# Covering a Greasy Strand Patch With a Charged Rim: Helix Replacements on an Archaeal Transferase

Exposed β-strands pose an awkward problem for a binder. Their valine and isoleucine side chains want to be buried against other greasy groups, but the residues around them are often charged or polar and want partners of their own. A good binder has to do both jobs without crowding the surface.

The target here is a 4'-phosphopantetheinyl transferase domain-containing protein from Archaea. Enzymes of this family attach a phosphopantetheine arm to carrier proteins.

Target sequence: MTIKNRGVIGVGIDIEDISRFRKMSFNKNKEFYRKIFTDNEINYCTKKINLAQHFTARFCAKEAFIKAFPKTSKNKLPNYKDIEILTINGKPLVKYHNKMYNLSISHDKDKAVAVVIIT

The binder is a 64-residue minibinder made of three helices.

Starting binder sequence: HEKELKKLREELKKKGIPNEGIVDIAAKIAMEEAKKGKDVHSPEMKEFARQMPKILIEYIEENQ

Predicted starting complex, target first:
Amino acid sequence: MTIKNRGVIGVGIDIEDISRFRKMSFNKNKEFYRKIFTDNEINYCTKKINLAQHFTARFCAKEAFIKAFPKTSKNKLPNYKDIEILTINGKPLVKYHNKMYNLSISHDKDKAVAVVIIT
Amino acid sequence: HEKELKKLREELKKKGIPNEGIVDIAAKIAMEEAKKGKDVHSPEMKEFARQMPKILIEYIEENQ
Repeated sequence: MTIKNRGVIGVGIDIEDISRFRKMSFNKNKEFYRKIFTDNEINYCTKKINLAQHFTARFCAKEAFIKAFPKTSKNKLPNYKDIEILTINGKPLVKYHNKMYNLSISHDKDKAVAVVIIT
Repeated sequence: HEKELKKLREELKKKGIPNEGIVDIAAKIAMEEAKKGKDVHSPEMKEFARQMPKILIEYIEENQ
């Protein structure tokens, strides 16, 4: 039988202080940012007034996805650049290898949280 | 851990809760925990993250 169960197979959570990305500004740390974020993510985030919050949210989402991703002897951990955070109809989602995954982001002025559930 | 994920899946199905709804609930619960001023890398925070499937099951059971 090739039909797979559609239930939850992984849950990942990440929490980060937004100050981390305020201290490591994009303009002074471009090589660091380009190792983590896609060009589309950088273009989106650098147009925002609160760019550190937007970068932190995406970093959190990538970390949450990596933690949720199935760990097998044959799977390598996903590379940050292969994970892209998109917004579709106001809803954030994770794109990885042409698949979309459920994502939720929460933040206040100091912290960001991301949760990914893989089904 | 796999047993907890299987139970979470079953509870979501029974209650008709979509997967996108439960990620929003989980994010709210995680933010409330983070506001307690804990170091995000503390052992307590890591244990909280590990227990999330169980916490979600309990939340779903309490909110019939």

On the target, Val11, Ile13, Ile15, Val113, Val115 and Ile117 form the greasy ground. Around them lie Glu16, Asp17, Lys91, Asp108 and Lys111, which are charged, and Asn102, Ser104 and Ser106, which are polar. The binder's helix 2 covers much of this area, with Val23, Ala26, Ala27 and Met31 facing the target, while helices 1 and 3 reach towards Val11 and Ile13.

Structures and outcomes alike are computed, not measured: each effect comes from comparing how a structure prediction model scores the interfaces. Each round starts from the template, the best design so far.

## A27F

When A27F is introduced into the template, binding to the target is predicted to decline sharply, so the template stays as it is. Ala27 sits mid-helix 2, its small side chain resting against the target's Ser104. With phenylalanine there, the model finds no placement it can trust. A likely reason is size: a large aromatic ring replaces a single methyl group where helix and target are already close.

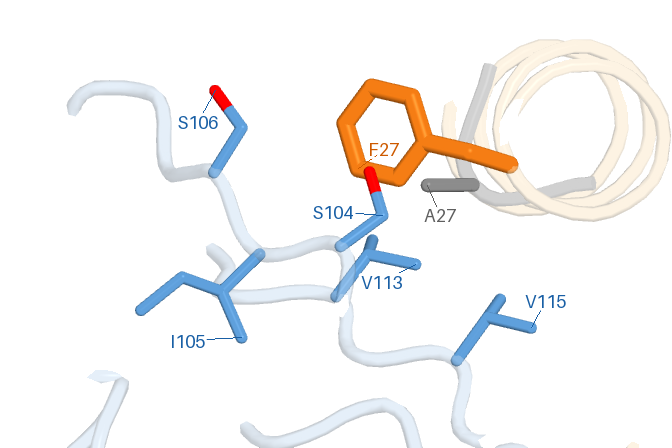
A27F in close-up, with the old side chain gray, the new one orange, and target residues Ser104, Ile105, Ser106, Val113 and Val115 blue. In every panel, a dashed line is a polar contact in that particular model; the description keeps to bonds found in a majority of the models.

## L8G

The L8G variant shows roughly unchanged predicted binding, and the template is kept. Leu8, on helix 1, touches the target's Val8; Gly8 has no side chain to do so. Elsewhere, contacts trade places: binder Ala30 gains Val113 and Pro53 gains Ile13, while Val23 lets go of Leu103. Leu8 probably contributes little, since removing its whole side chain costs so little.

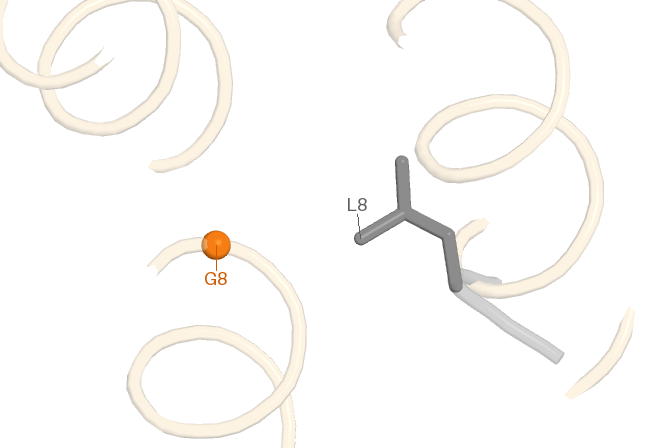
L8G in close-up, the old binder laid onto the new pose, with no target residue close enough to be drawn.

## V23L

Under V23L, affinity for the target is predicted to hold about steady, and the template does not change. Val23, on helix 2, rests against the target's Asn102, Leu103, Ser104 and Ile117. Leu23 keeps all of these but Ser104 and adds Val115 and Val116, while the binder's Glu20 loses its contact with Lys91. The swap is between two greasy side chains of similar size, which probably explains the small effect.

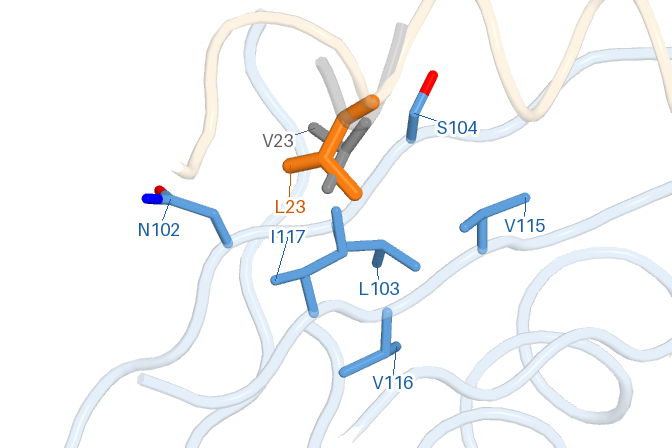
V23L in close-up, with target residues Asn102, Leu103, Ser104, Val115, Val116 and Ile117.

## G21E

When G21E is introduced into the template, binding to the target is predicted to improve greatly, and the variant becomes the new template. Position 21 lies near the start of helix 2 and has no steady contact with the target, either as glycine or as glutamate. The contacts therefore don't explain the gain. One possibility is that the helix itself benefits, because glycine is flexible and tends to loosen helices.

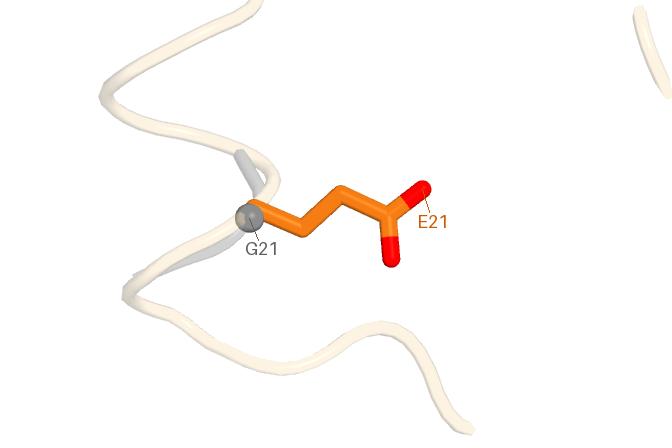
G21E in close-up, with no target residue close enough to be drawn.

## E61K

The E61K variant shows roughly unchanged predicted binding, so the G21E design remains the template. Residue 61 is near the end of helix 3. Neither Glu61 nor Lys61 holds a steady contact with the target, so reversing the charge here has no clear partner to please or offend.

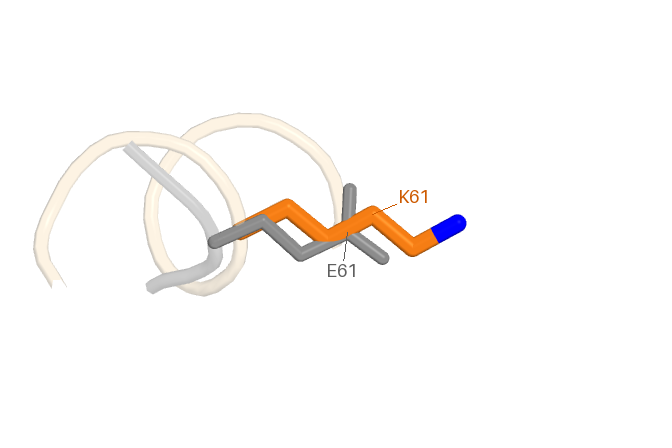
E61K in close-up, with no target residue close enough to be drawn.

## L8F

Under L8F, affinity for the target is predicted to go down, and the template is retained. In the current template Leu8 only grazes the target's Val11, and Phe8 finds no steady contact at all. The binder also shifts: Arg9 loses Gly7 and Val23 loses Leu103, though Leu56 picks up Val11. Since glycine was tolerated here, the trouble is probably the bulk of the ring, not the loss of leucine.

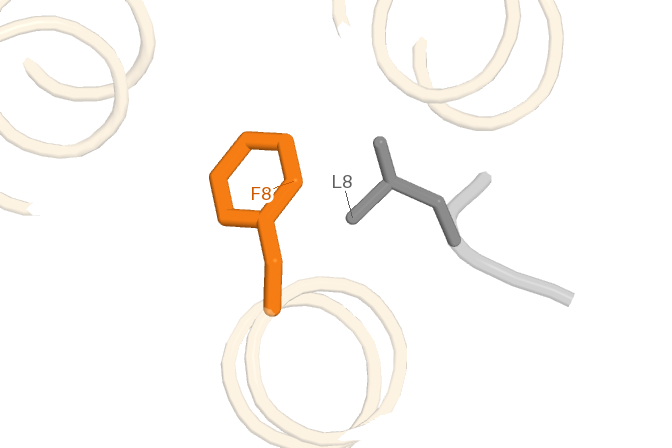
L8F in close-up, the old binder laid onto the new pose, with no target residue close enough to be drawn.

## L5H, R9S and V23Y

When L5H, R9S and V23Y are introduced into the template together, binding to the target is predicted to decline sharply, and the template stands. On helix 1, His5 trades Val11 for Val8 and Ile9, and Ser9 keeps Gly7 while hydrogen-bonding to the backbone of Val8. On helix 2, Tyr23 hydrogen-bonds to Asn102 and to the backbone of Ile117 but loses Leu103 and Ser104. Tyrosine's bulk and polarity may suit this greasy spot poorly, but the three replacements can't be separated.

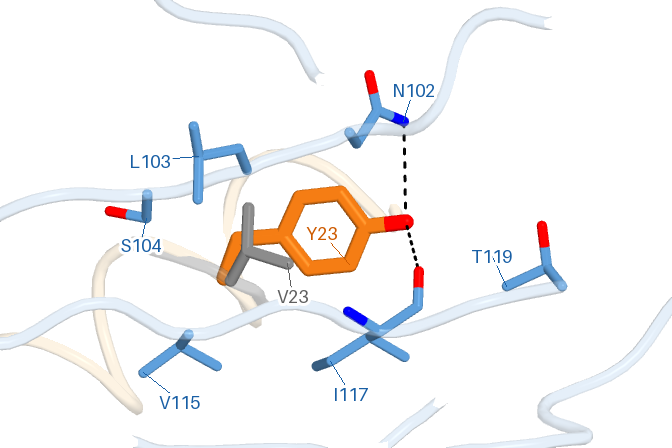
V23Y in close-up, with target residues Asn102, Leu103, Ser104, Val115, Ile117 and Thr119.

## D24K, P53V and E61K

The variant with D24K, P53V and E61K shows much better predicted binding and becomes the new template. On helix 2, Asp24 had a salt bridge with the target's Lys91 and a hydrogen bond to Ser104; Lys24 merely brushes Ser104, and the neighboring Glu20 now pairs with Lys91. On helix 3, Val53 keeps Val11 and adds Ile13, and Lys61 rests against Ile9.

E61K alone changed little, so it is unlikely to account for the gain by itself. How the credit divides between D24K, P53V and their combination remains open.

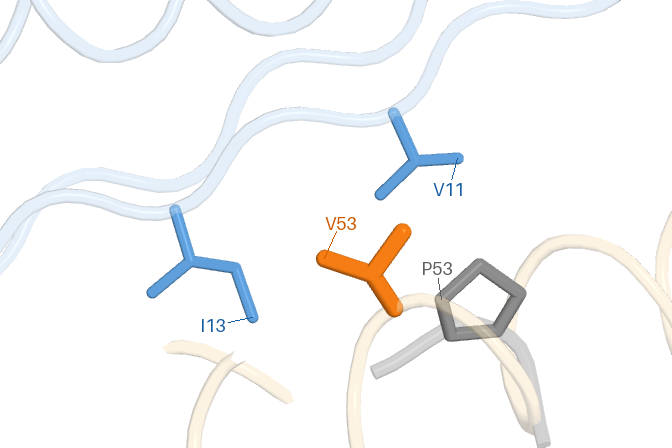
P53V in close-up, with target residues Val11 and Ile13.

## K28R, G37S and K38D

Under K28R, G37S and K38D, affinity for the target is predicted to hold about steady, and the template carries on. Residue 28, on helix 2, has no steady contact before or after. In the loop that follows, Gly37 and Lys38 lie at the edge of the target's Lys111. Ser37 now forms a hydrogen bond to Lys111 through its own backbone, while Asp38 makes no steady contact. Val40 and Met45 each lose a contact, so small gains and losses may cancel.

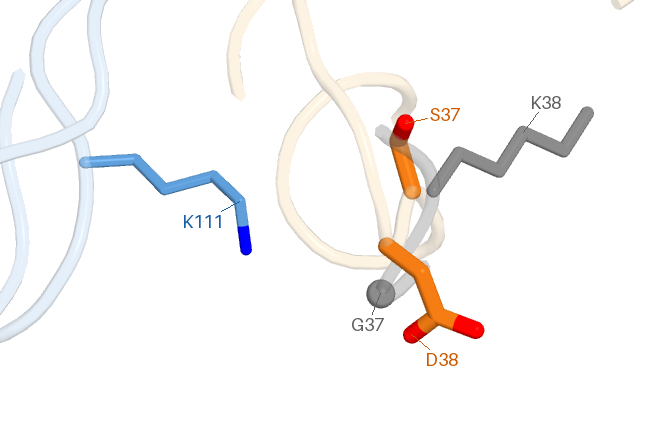
G37S and K38D in close-up, with target residue Lys111.

## A27R, K35R and L56F

When A27R, K35R and L56F are introduced into the template, binding to the target is predicted to decline sharply, and the template stays put. The new contacts look generous: Arg27 hydrogen-bonds to Ser104 and reaches Ile105, Ser106 and Val113, Arg35 forms a salt bridge with Asp108, and Phe56 adds Ile117. Yet the binder shifts, and Val23 loses Asn102 and Leu103. Bulk at position 27 is a plausible culprit, given A27F, though this round doesn't isolate it.

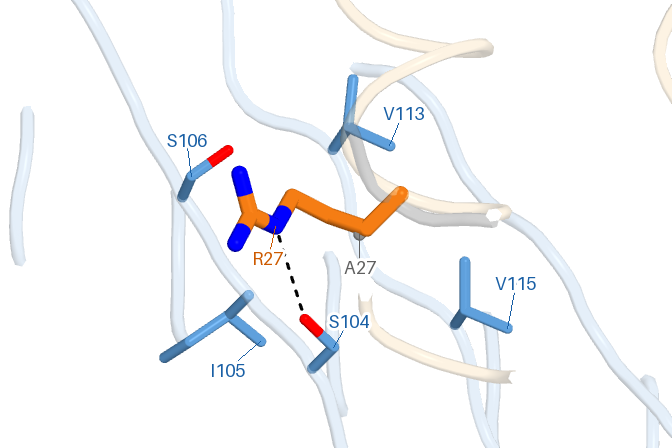
A27R in close-up, with target residues Ser104, Ile105, Ser106, Val113 and Val115.

## V40I

The V40I variant shows roughly unchanged predicted binding, and the template is not replaced. Val40 sits in the loop before helix 3, against the target's Ile15, Glu16, Asp17 and Lys111. Ile40 touches the same four residues. Nearby, His41 loses its hydrogen bond to Glu16. One extra carbon on an already greasy side chain is a mild change, in keeping with the result.

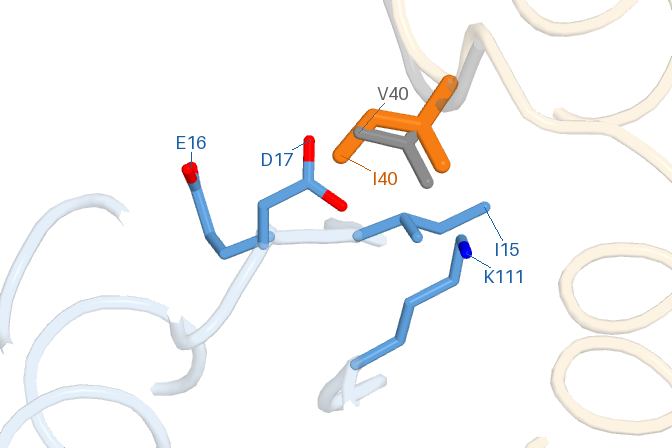
V40I in close-up, with target residues Ile15, Glu16, Asp17 and Lys111.

## K24P

Under K24P, affinity for the target is predicted to drop sharply, and the template keeps its lysine. Pro24 rests more firmly on Ser104 than Lys24 did, but its neighbors suffer: Glu20 loses its salt bridge with Lys91, Asn19 loses Ile117 and Val23 loses Asn102. Proline fits poorly in the middle of a helix, so the likely damage is to helix 2 itself.

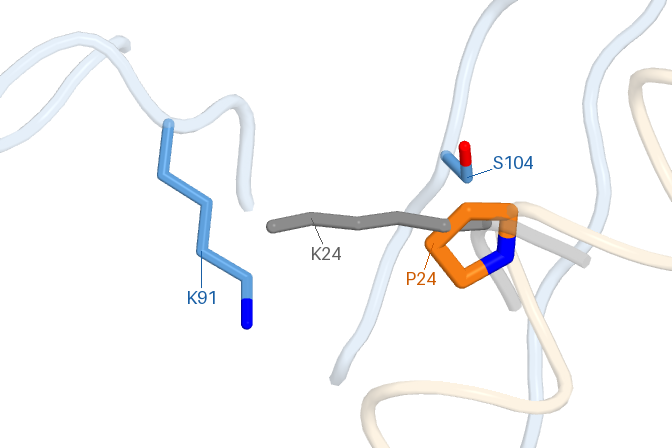
K24P in close-up, with target residues Lys91 and Ser104.

## I22A, V40I and A49T

When I22A, V40I and A49T are introduced into the template, binding to the target is predicted to decline, and the template is unchanged. Ile22, on helix 2, rests against the target's Ile117; Ala22 scarcely reaches it. Ile40 keeps its contacts, and Thr49, on helix 3, sits more firmly on Ile13 than alanine did. V40I alone was nearly neutral, so the loss more likely involves I22A, A49T or the combination. The trimmed greasy contact at position 22 is one candidate.

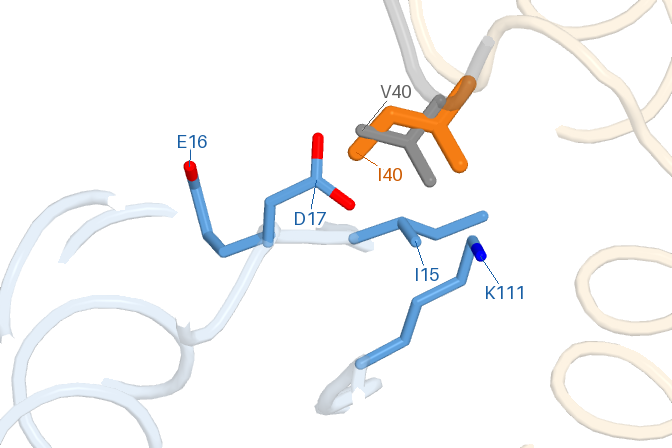
V40I, as part of this combination, in close-up with target residues Ile15, Glu16, Asp17 and Lys111.

## E20H, K35Y and V40E

The variant with E20H, K35Y and V40E shows much poorer predicted binding, so the template survives. It starts with Glu20 paired to Lys91, Lys35 against Asp108, and Val40 beside Ile15, Glu16, Asp17 and Lys111. After the replacements, the model offers no reliable placement for any of the three. Glu40 would bring a negative charge towards Glu16 and Asp17, a probable source of repulsion, but the shares of blame can't be told apart.

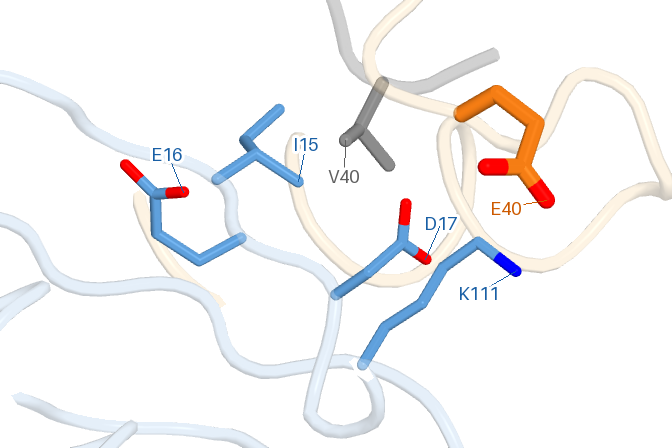
V40E in close-up, the variant laid onto the earlier design's pose, with target residues Ile15, Glu16, Asp17 and Lys111.

## A49K

Under A49K, affinity for the target is predicted to stay about level, and the template holds. Ala49, on helix 3, lightly meets the target's Ile13. Lys49 lies along both Ile13 and Ile15, but its positive charge comes close to the target's Lys67, and His41 loses its hydrogen bond to Glu16. Added contact and like-charge repulsion may roughly offset each other.

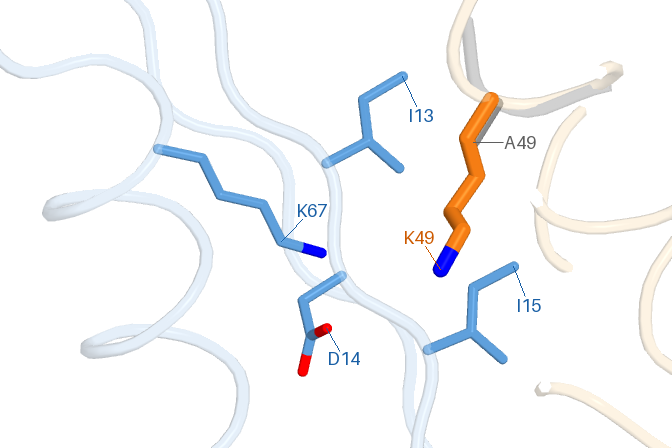
A49K in close-up, with target residues Ile13, Asp14, Ile15 and Lys67.

## E20Q

When E20Q is introduced into the template, binding to the target is predicted to remain much the same, and the template keeps Glu20. This glutamate, at the start of helix 2, forms a salt bridge with the target's Lys91. Gln20 has no charge but hydrogen-bonds to the same lysine. A polar partner for Lys91 seems to be enough here, with or without the charge.

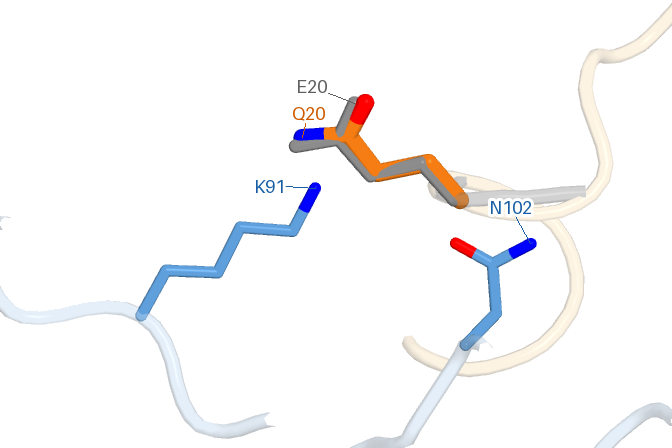
E20Q in close-up, with target residues Lys91 and Asn102.

## I22F, M31F and V40Y

The variant with I22F, M31F and V40Y shows much poorer predicted binding, and the template remains. Phe22 still rests on Ile117. Phe31 gives up Ala112 and gains Asp108, and Tyr40 loses Glu16. Most direct contacts survive, so they don't explain the size of the drop. Three added aromatic rings may simply be too much bulk, but none can be singled out.

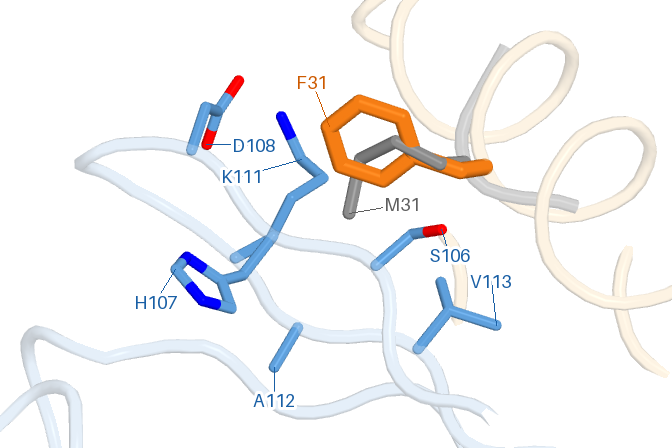
M31F in close-up, with target residues Ser106, His107, Asp108, Lys111, Ala112 and Val113.

## A26F

Under A26F, affinity for the target is predicted to fall sharply, and the template is not displaced. Ala26, on helix 2, rests against the target's Val115, and so does Phe26. The losses are on helix 3, where Met45 lets go of Ile15, and Ile60 and Lys61 both let go of Ile9. The larger side chain probably takes up room that the close fit needs.

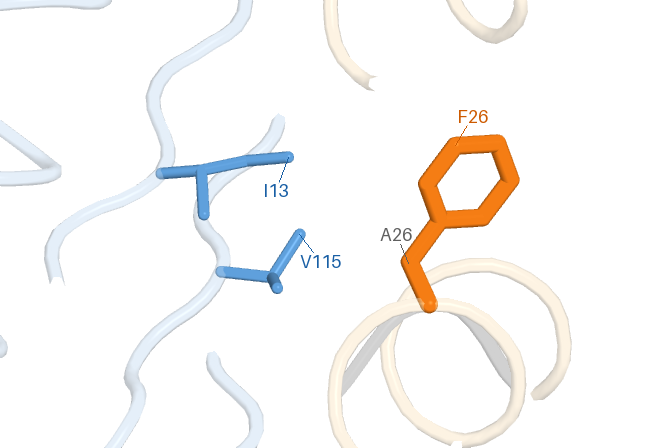
A26F in close-up, with target residues Ile13 and Val115.

## The best design

The best design by prediction is the template that came out of the D24K, P53V and E61K round, which also carries G21E. It is predicted to bind far better than the starting design.

Final binder sequence: HEKELKKLREELKKKGIPNEEIVKIAAKIAMEEAKKGKDVHSPEMKEFARQMVKILIEYIKENQ

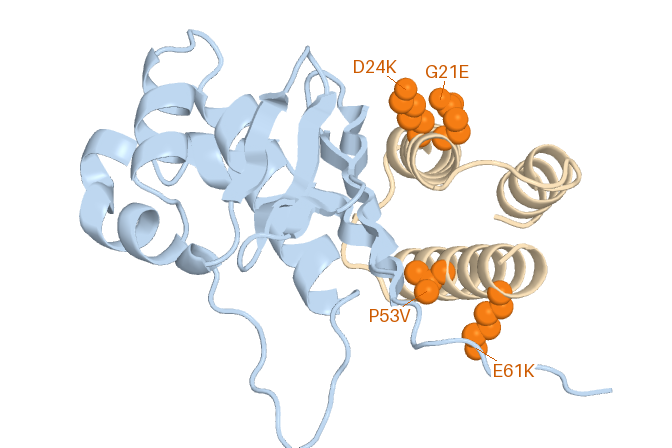
The whole final complex, with the target pale blue, the binder pale orange, and the side chains that differ from the start shown as orange spheres.

## What this target wants from a binder

The predictions favor a helix that lies close to the strands, with small residues where it comes nearest. Ala26 and Ala27 are the clearest case: phenylalanine at either one, tested alone, brings a large predicted loss.

Around them, medium-sized greasy side chains do the covering. Val23 spans Asn102, Leu103, Ser104, Val115 and Ile117, and leucine serves about as well. Val40 covers Ile15 beside the charged rim, and isoleucine is tolerated. Ile22 meets Ile117, while Val53, Met52, Leu56 and Ile57 cover Val11 and Ile13. Met31 reaches across Ser106 to Val113. Tyrosine at 23 or 40, glutamate at 40 and phenylalanine at 31 appear only in losing combinations, so the case against them is suggestive, not settled.

At the rim, Lys91 wants a polar partner at position 20, where glutamate and glutamine do about equally well. Lys35 sits suitably beside Asp108, though its replacements were never tested alone.

Some positions matter without touching much. Glutamate in place of Gly21 is strongly favored despite having no steady contact, and proline at 24 is strongly disfavored. Position 8 tolerates glycine but not phenylalanine. The broader lesson is that more contacts don't guarantee a better prediction: keep helix 2 intact and closely seated, then fill in around it.